Substitutions in a nanobody against an SRA1/Sec31 domain

The target was an SRA1/Sec31 domain-containing protein from the fabids, a group of flowering plants. Its largely helical binding site combined basic side chains with a patch of nonpolar ones. All structures and binding effects described here were predictions from evaluating modelled interfaces, not measurements.

Target sequence: MSHQKSVITTLTRLFNETSEALGGARANPGKKREIEDNSRKIGALFAKLNSGDISRNAADKLVQLCQALDNGDFGTALQIQVLLTTSEWDECNFWLATLKRMIKTRQNVRL

Starting nanobody: EVQLVESGGGLVQPGGSLRLSCAASGRTLSEDDMGWYRQAPGKGRELVAGILGDDELTGYADSVKGRFTISRDNAKNTLYLQMNSLRPEDTAVYYCAFNVTGGFAGGEGGRTYWGQGTLVTVSS

Co-folded model of the target and the binder:
């Protein structure tokens, strides 16, 4: 349970930071659609995490991915996203590309 | 206007092969996340293979892994699905698609562009 809450916390931060990078409340229509799609896809993942409807292998990889994000290690986060794509496709394809998109967007934000 | 046109479907015996094509016009597909979907009679559409636009990473449904290969020819603006070792349960209308926001459709969300479909029948 605590690992699931940690994943939700980290990915919520990623979503928020990505949304601000896309313009937030001032985003143009195309970016607003992207923010809305990000929200829907990540929300579906959160629902699965909260209900326990996620495999141990996918959950373990998500924990590791989020630990990398927490450390600012976007390279490792993207490598784990590759593993989710190649080994957990059927379970994860609905939100996988969106997760990758948000990680890449966050990676390109200057601090 | 964006159009996607699938071709290459047909009747094939179990164990046979087919190569599906999805020709695009009105948009360069080289940076789009693209998917091949299929719909058997009386069933919903399911994603069988996807290719991510930025690095061409591919993913496959367990039901087709090792038998199907998705690829893209950017010079021809065309997406392919090589289908080998075909089985009767692969019988379906096959569609290519992309979503304008990226990613893969789960049956809803965003604006998704679909082709007209191409029928694959695997039967002795």
């Amino acid at each position: 349970m605590s690992h699931q809450k940690s994943v939700i916390t980290t990915l919520t931060r990623l979503f928020n930071e990505t949304s601000e990078a896309l313009g937030g409340a001032r985003a143009n229509p195309g970016k607003k659609r992207e923010i809305e799609d990000n929200s829907r896809k990540i929300g579906a993942l959160f629902a699965k995490l909260n209900s326990g409807d996620i495999s141990r292998n996918a959950a373990d990889k998500l924990v590791q991915l989020c630990q990398a994000l927490d450390n600012g290690d976007f390279g490792t986060a993207l490598q784990i996203q590759v593993l989710l794509t190649t080994s957990e496709w059927d379970e994860c394809n609905f939100w996988l590309a969106t997760l990758k998109r948000m990680i890449k967007t966050r990676q390109n934000v200057r601090l | 206007e964006v159009q996607l046109v699938e071709s290459g479907g047909g009747l094939v015996q179990p164990g046979g092969s087919l190569r599906l094509s999805c020709a695009a016009s009105g948009r360069t597909l080289s940076e789009d996340d693209m998917g091949w979907y299929r719909q058997a009679p009386g069933k919903g559409r399911e994603l069988v293979a996807g290719i991510l636009g930025d690095d061409e990473l591919t993913g496959y449904a367990d039901s087709v892994k090792g038998r199907f290969t998705i690829s893209r020819d950017n010079a021809k603006n065309t997406l392919y699905l090589q289908m080998n070792s075909l089985r009767p349960e692969d019988t379906a209308v096959y569609y290519c698609a992309f979503n304008v926001t990226g990613g893969f459709a789960g049956g809803e969300g965003g604006r998704t562009y679909w082709g007209q479909g191409t029928l694959v029948t695997v039967s002795s």

Numbering is sequential along each chain rather than by an antibody scheme. Initially, the nanobody's CDR2 lay against target V82 and T85, with its D54 and D55 forming salt bridges to target lysines. CDR3 reached target R33, D37, W89, A97 and R101. Each trial altered the nanobody and was compared with the parent sequence, the best design up to that point.

Trial 1 made T101L in CDR3, where threonine touched target R33 and hydrogen-bonded to D37. The modelled interface was essentially unchanged, and the parent sequence stayed. Leucine lost that bond but added contact with target E34, perhaps an even exchange. The backbone hydrogen bond to target R101 survived.

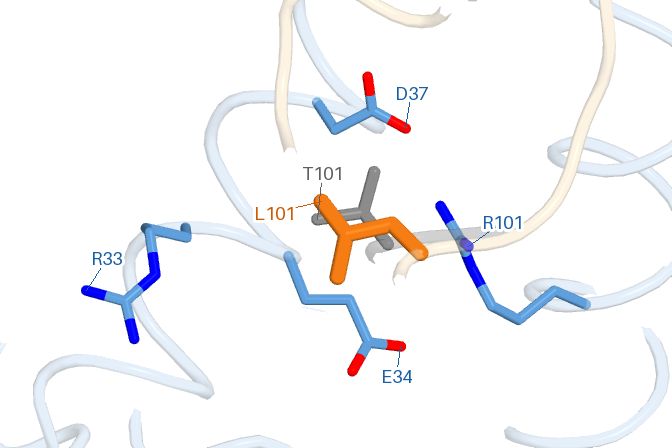
T101L near target R33, E34, D37 and R101, with the old side chain gray, the new one orange and target residues blue. The close-ups each come from a single predicted structure, whose polar contacts are dashed; the text counts only contacts that most of the models share.

Trial 2 combined L57I+R111D. In CDR2, L57 rested against target V82 and T85, while R111 in CDR3 had no lasting contact. The modelled interface improved, and both substitutions were kept. Isoleucine held the same partners, aspartate grazed target R33, and nanobody L52 gained contact with T85. An acid may suit this basic neighborhood better than arginine, but the two effects could not be separated.

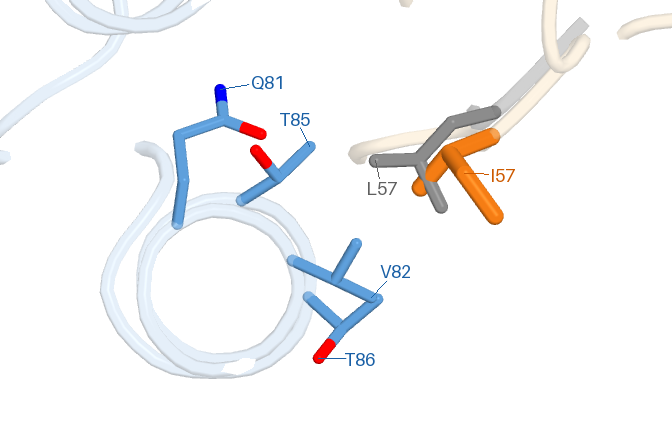
L57I beside target Q81, V82, T85 and T86.

Trial 3 introduced L52F in CDR2, replacing a leucine that touched target T85. This improved the modelled interface and became the parent sequence. Phenylalanine reached target L96, A97 and K100 as well as T85, suggesting that its broad ring covered surface leucine had left open. In CDR3, A105 gained contact with target F94, while T101 lost its hydrogen bond to D37.

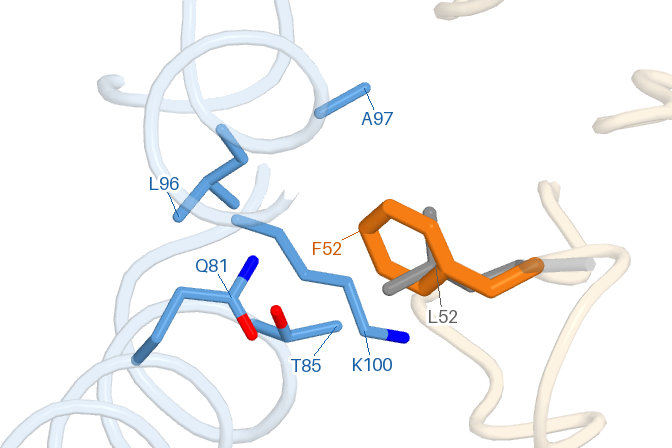
L52F among target T85, L96, A97 and K100.

Trial 4 tested F52D, removing the ring that spanned target T85, L96, A97 and K100. The modelled interface deteriorated sharply. Aspartate formed a salt bridge with K100, but nanobody D54 lost its own. The likely cost was giving up nonpolar contact merely to relocate a charge pair.

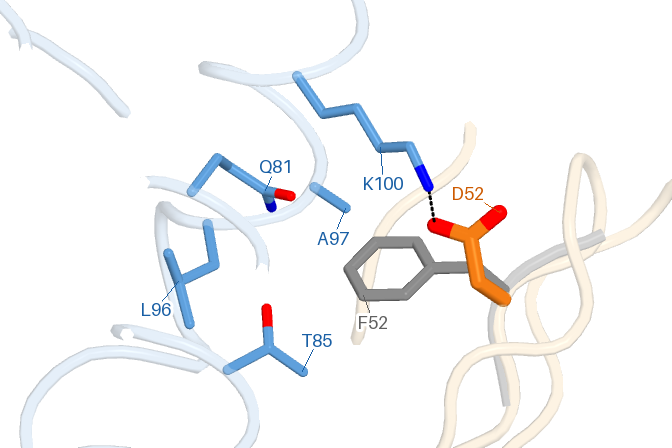
F52D near target T85, L96, A97 and K100.

Trial 5 paired G59A+T101Y. G59 in CDR2 only skimmed target T85 and W89, and T101 lay against target R33 and D37. The modelled interface deteriorated. Alanine settled against T85 and W89, and tyrosine hydrogen-bonded to R33 and reached E34. However, nanobody F52 lost target L96 and I57 lost T85, so added bulk at either position may have disturbed CDR2.

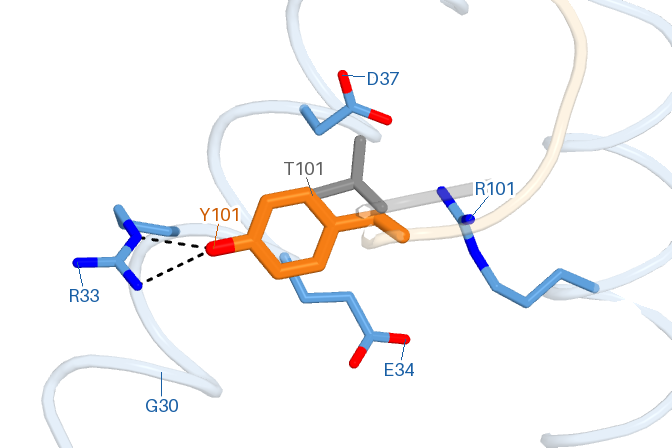
T101Y beside target R33, E34, D37 and R101.

Trial 6 made G50Y at a CDR2 glycine in faint contact with target W89. Here the modelled interface deteriorated. Tyrosine touched W89 and A97, but nanobody F52 traded target L96 for W89, and T101 lost target R33 and D37. Despite a new backbone bond from nanobody G102 to target R101, the large ring apparently displaced useful contacts.

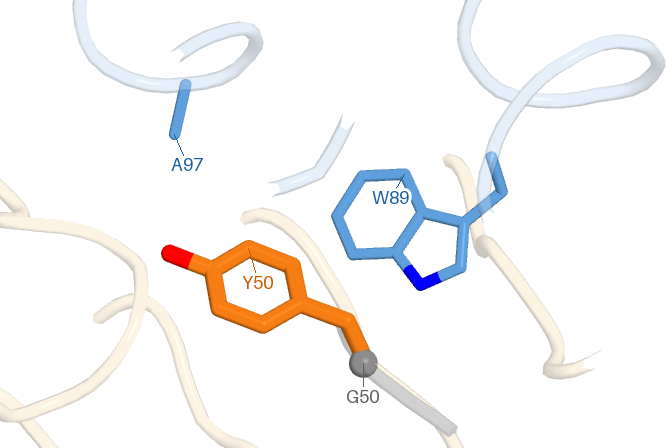
G50Y next to target W89 and A97.

Trial 7 placed G102P in CDR3, where glycine brushed target R101. The result was a deterioration of the modelled interface. Proline pressed against R101, but the neighboring nanobody T101 lost its backbone bond to that arginine, and contacts with target T85 and F94 slipped. Proline restricts backbone geometry, and this loop may need more freedom.

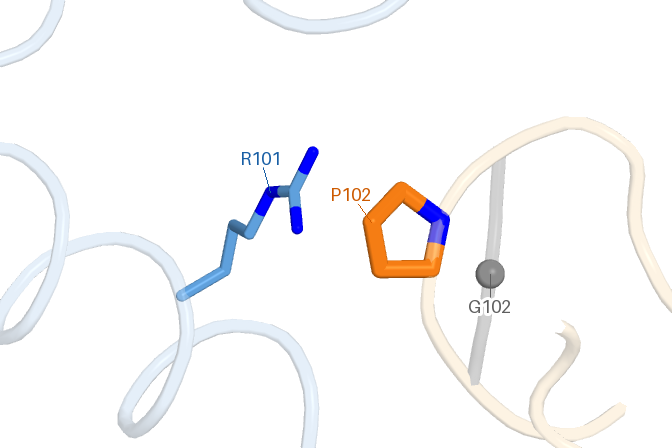
G102P beside target R101.

Trial 8 tried F52H, exchanging the ring that contacted target T85, L96, A97 and K100. The modelled interface deteriorated greatly. Histidine kept T85 and K100 and reached W89, but left L96 and A97. Its smaller, more polar ring was probably a poor match for that hydrophobic surface.

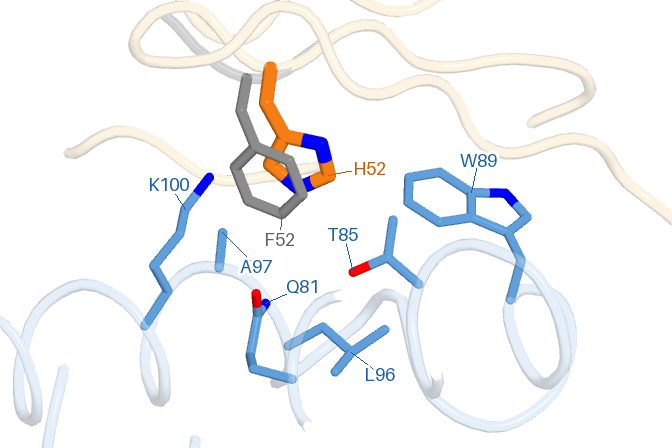
F52H among target T85, W89, L96, A97 and K100.

Trial 9 combined F52Y+T101L+A105D. Beforehand, F52 covered target T85, L96, A97 and K100, T101 met R33, D37 and R101, and A105 touched F94. The modelled interface improved, and all three entered the parent sequence. Tyrosine hydrogen-bonded to target Q81 and T85 while retaining A97, and leucine lay against E34 and D37. Aspartate formed salt bridges with target R40 and K41, despite the like charge of nearby D37, and nanobody D111 now paired with target R33. The added polar contacts plausibly helped, although no single substitution could be credited.

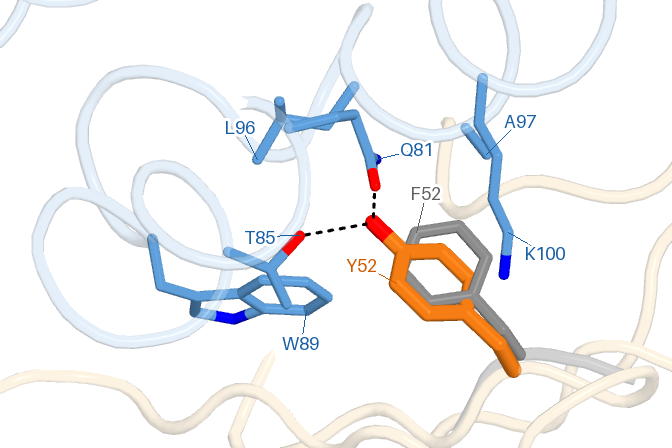
F52Y near target Q81, T85, A97 and K100.

Trial 10 made F104M in CDR3, where phenylalanine rested on target W89. The modelled interface deteriorated. Methionine still touched W89, but the salt bridge from nanobody D111 to target R33 disappeared. A rigid aromatic ring may brace the loop against tryptophan better than a flexible chain.

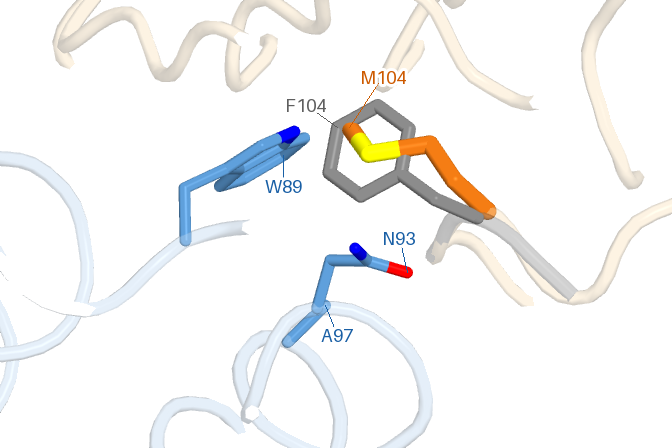
F104M beside target W89, N93 and A97.

Trial 11 tested Y52L, removing the tyrosine that bonded to target Q81 and T85 and touched A97. With this change the modelled interface deteriorated. Leucine contacted only T85, and although nanobody I57 regained that residue, D105 lost its bridge to target K41. Tyrosine's reach and hydroxyl group both seemed useful.

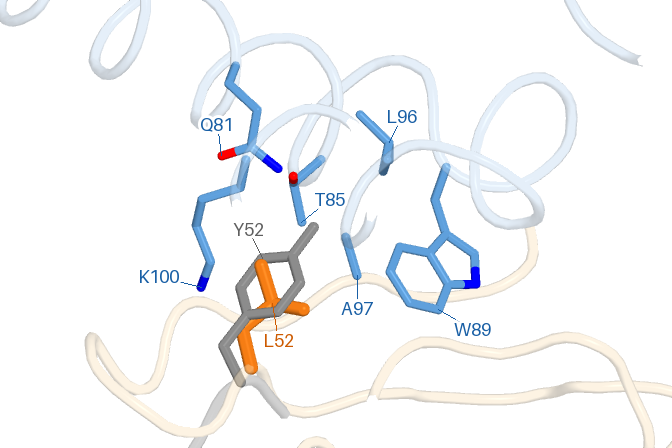
Y52L near target Q81, T85 and A97.

Trial 12 joined V100I+F104V in CDR3. V100 made only glancing contact with target R33, and F104 leaned on target W89. The modelled interface deteriorated severely. The variant could not be placed reliably on the target, so no contacts explained the result. Losing the large ring was a plausible cause, but isoleucine may have contributed.

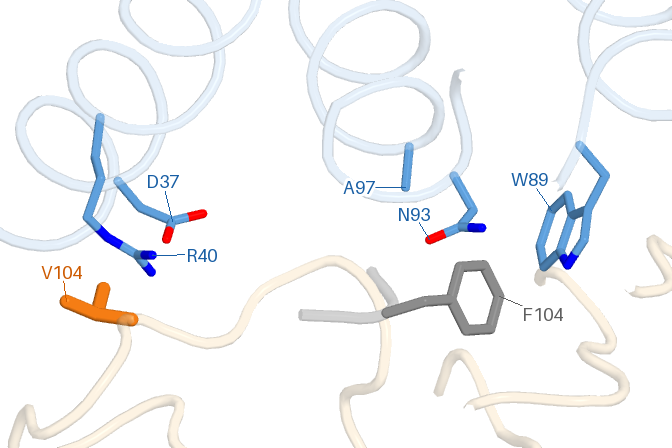
F104V laid onto the parent's pose, near target W89, N93 and A97.

Trial 13 introduced F104L+D105H, replacing the ring against target W89 and the acid that bridged R40 and K41. The modelled interface deteriorated. Leucine kept W89, while histidine hydrogen-bonded to target N93 and, through its backbone, to K41. These bonds, and another from nanobody G106 to target R40, apparently could not offset losing the ring and salt bridges together.

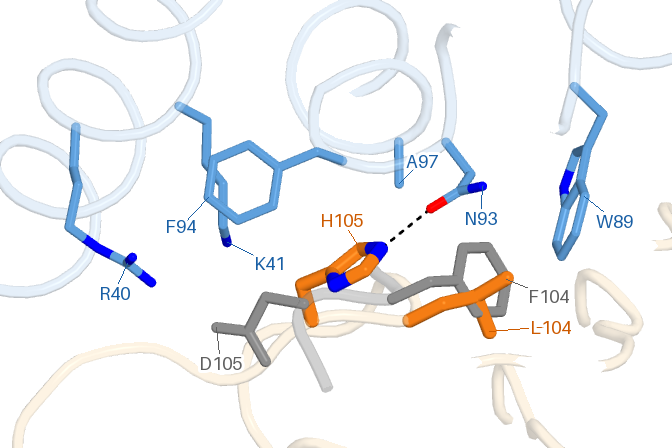
F104L+D105H among target R40, K41, W89, N93 and F94.

Trial 14 made E108D, shortening a CDR3 glutamate that formed a salt bridge with target R40. The modelled interface held about level, so the parent sequence was retained. Aspartate found no stable partner, and nanobody D111 lost its bridge to target R33. The contacts did not explain this tolerance, though those two bridges may have contributed little.

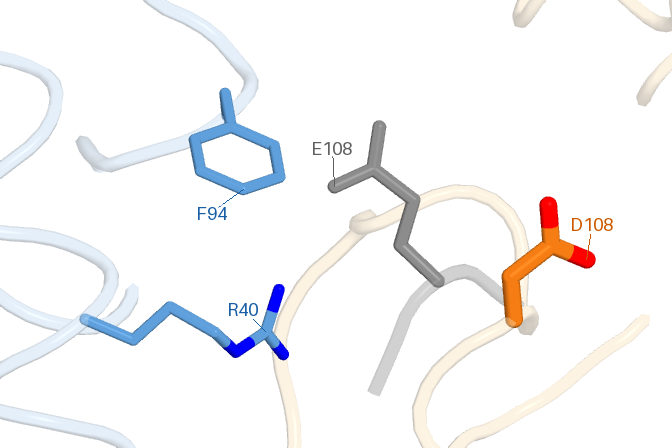
E108D near target R40 and F94.

Trial 15 paired D32L+Y52D. D32 in CDR1 had no persistent target contact, whereas Y52 engaged target Q81, T85 and A97. The modelled interface deteriorated. Leucine also stayed clear of the target, and aspartate exchanged the tyrosine's contacts for a salt bridge to K100. As in trial 4, charge seemed a poor replacement for the ring.

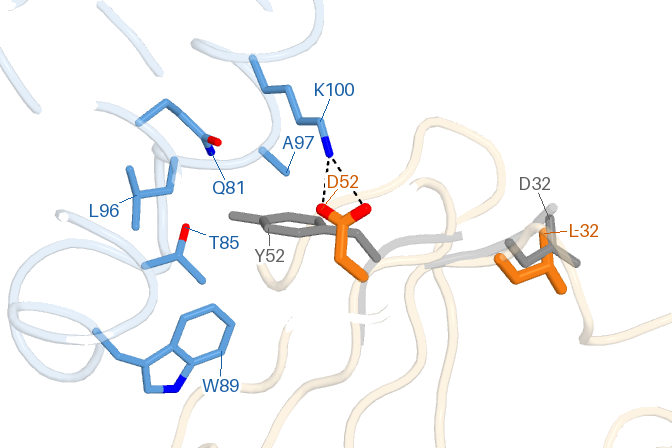
Y52D, from D32L+Y52D, with target Q81, T85, A97 and K100.

Trial 16 combined Y52D+G109S, changing the tyrosine at target Q81, T85 and A97 and a CDR3 glycine that grazed R40. The modelled interface deteriorated markedly. Aspartate again bridged to target K100, and serine remained at the fringe of R40. Losing the ring probably mattered, but the contacts did not show why this pair cost more than the previous one.

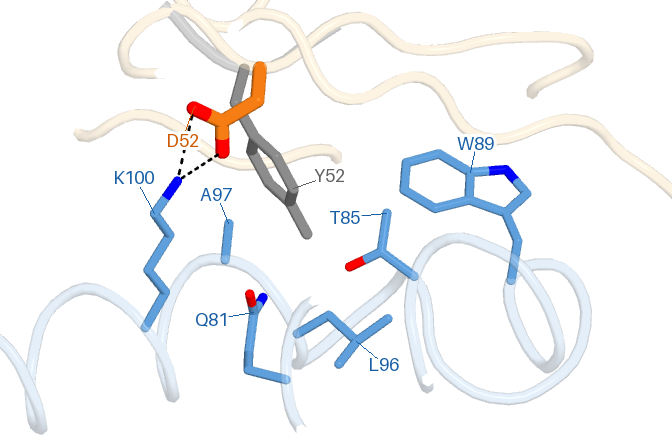
Y52D near target Q81, T85, A97 and K100.

The best design came from trial 9 and carried L52Y+L57I+T101L+A105D+R111D relative to the start, with a greatly improved and confidently predicted interface.

Final nanobody: EVQLVESGGGLVQPGGSLRLSCAASGRTLSEDDMGWYRQAPGKGRELVAGIYGDDEITGYADSVKGRFTISRDNAKNTLYLQMNSLRPEDTAVYYCAFNVLGGFDGGEGGDTYWGQGTLVTVSS

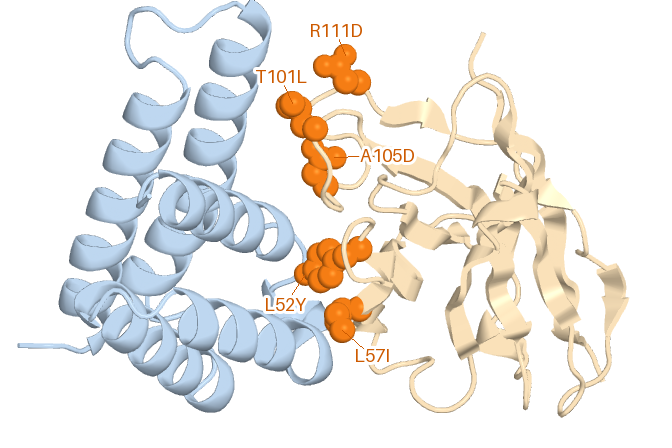
The final complex, with the target pale blue, the nanobody pale orange and side chains differing from the start as orange spheres.

Against this target, the predictions favor two aromatic anchors on the nanobody. Position 52 favors phenylalanine or tyrosine over target T85 and A97, with tyrosine also bonding to Q81, and position 104 favors phenylalanine against W89. Around them, the preferred design places acids opposite basic target residues: D54 and D55 at K100, D54 also at K104, D105 at R40 and K41, and, less critically, E108 at R40 and D111 at R33. Nanobody I57 covers target V82, and position 101 accepts threonine or leucine with its backbone bonded to target R101. The untested framework residues L47, D62 and K65 meet target W89, D90 and T86, respectively.

The predictions argue against aspartate, histidine or leucine at nanobody position 52, smaller or flexible replacements for F104, tyrosine at 50 and proline at 102. They also caution against pursuing a new contact at the expense of those already holding the loops in place.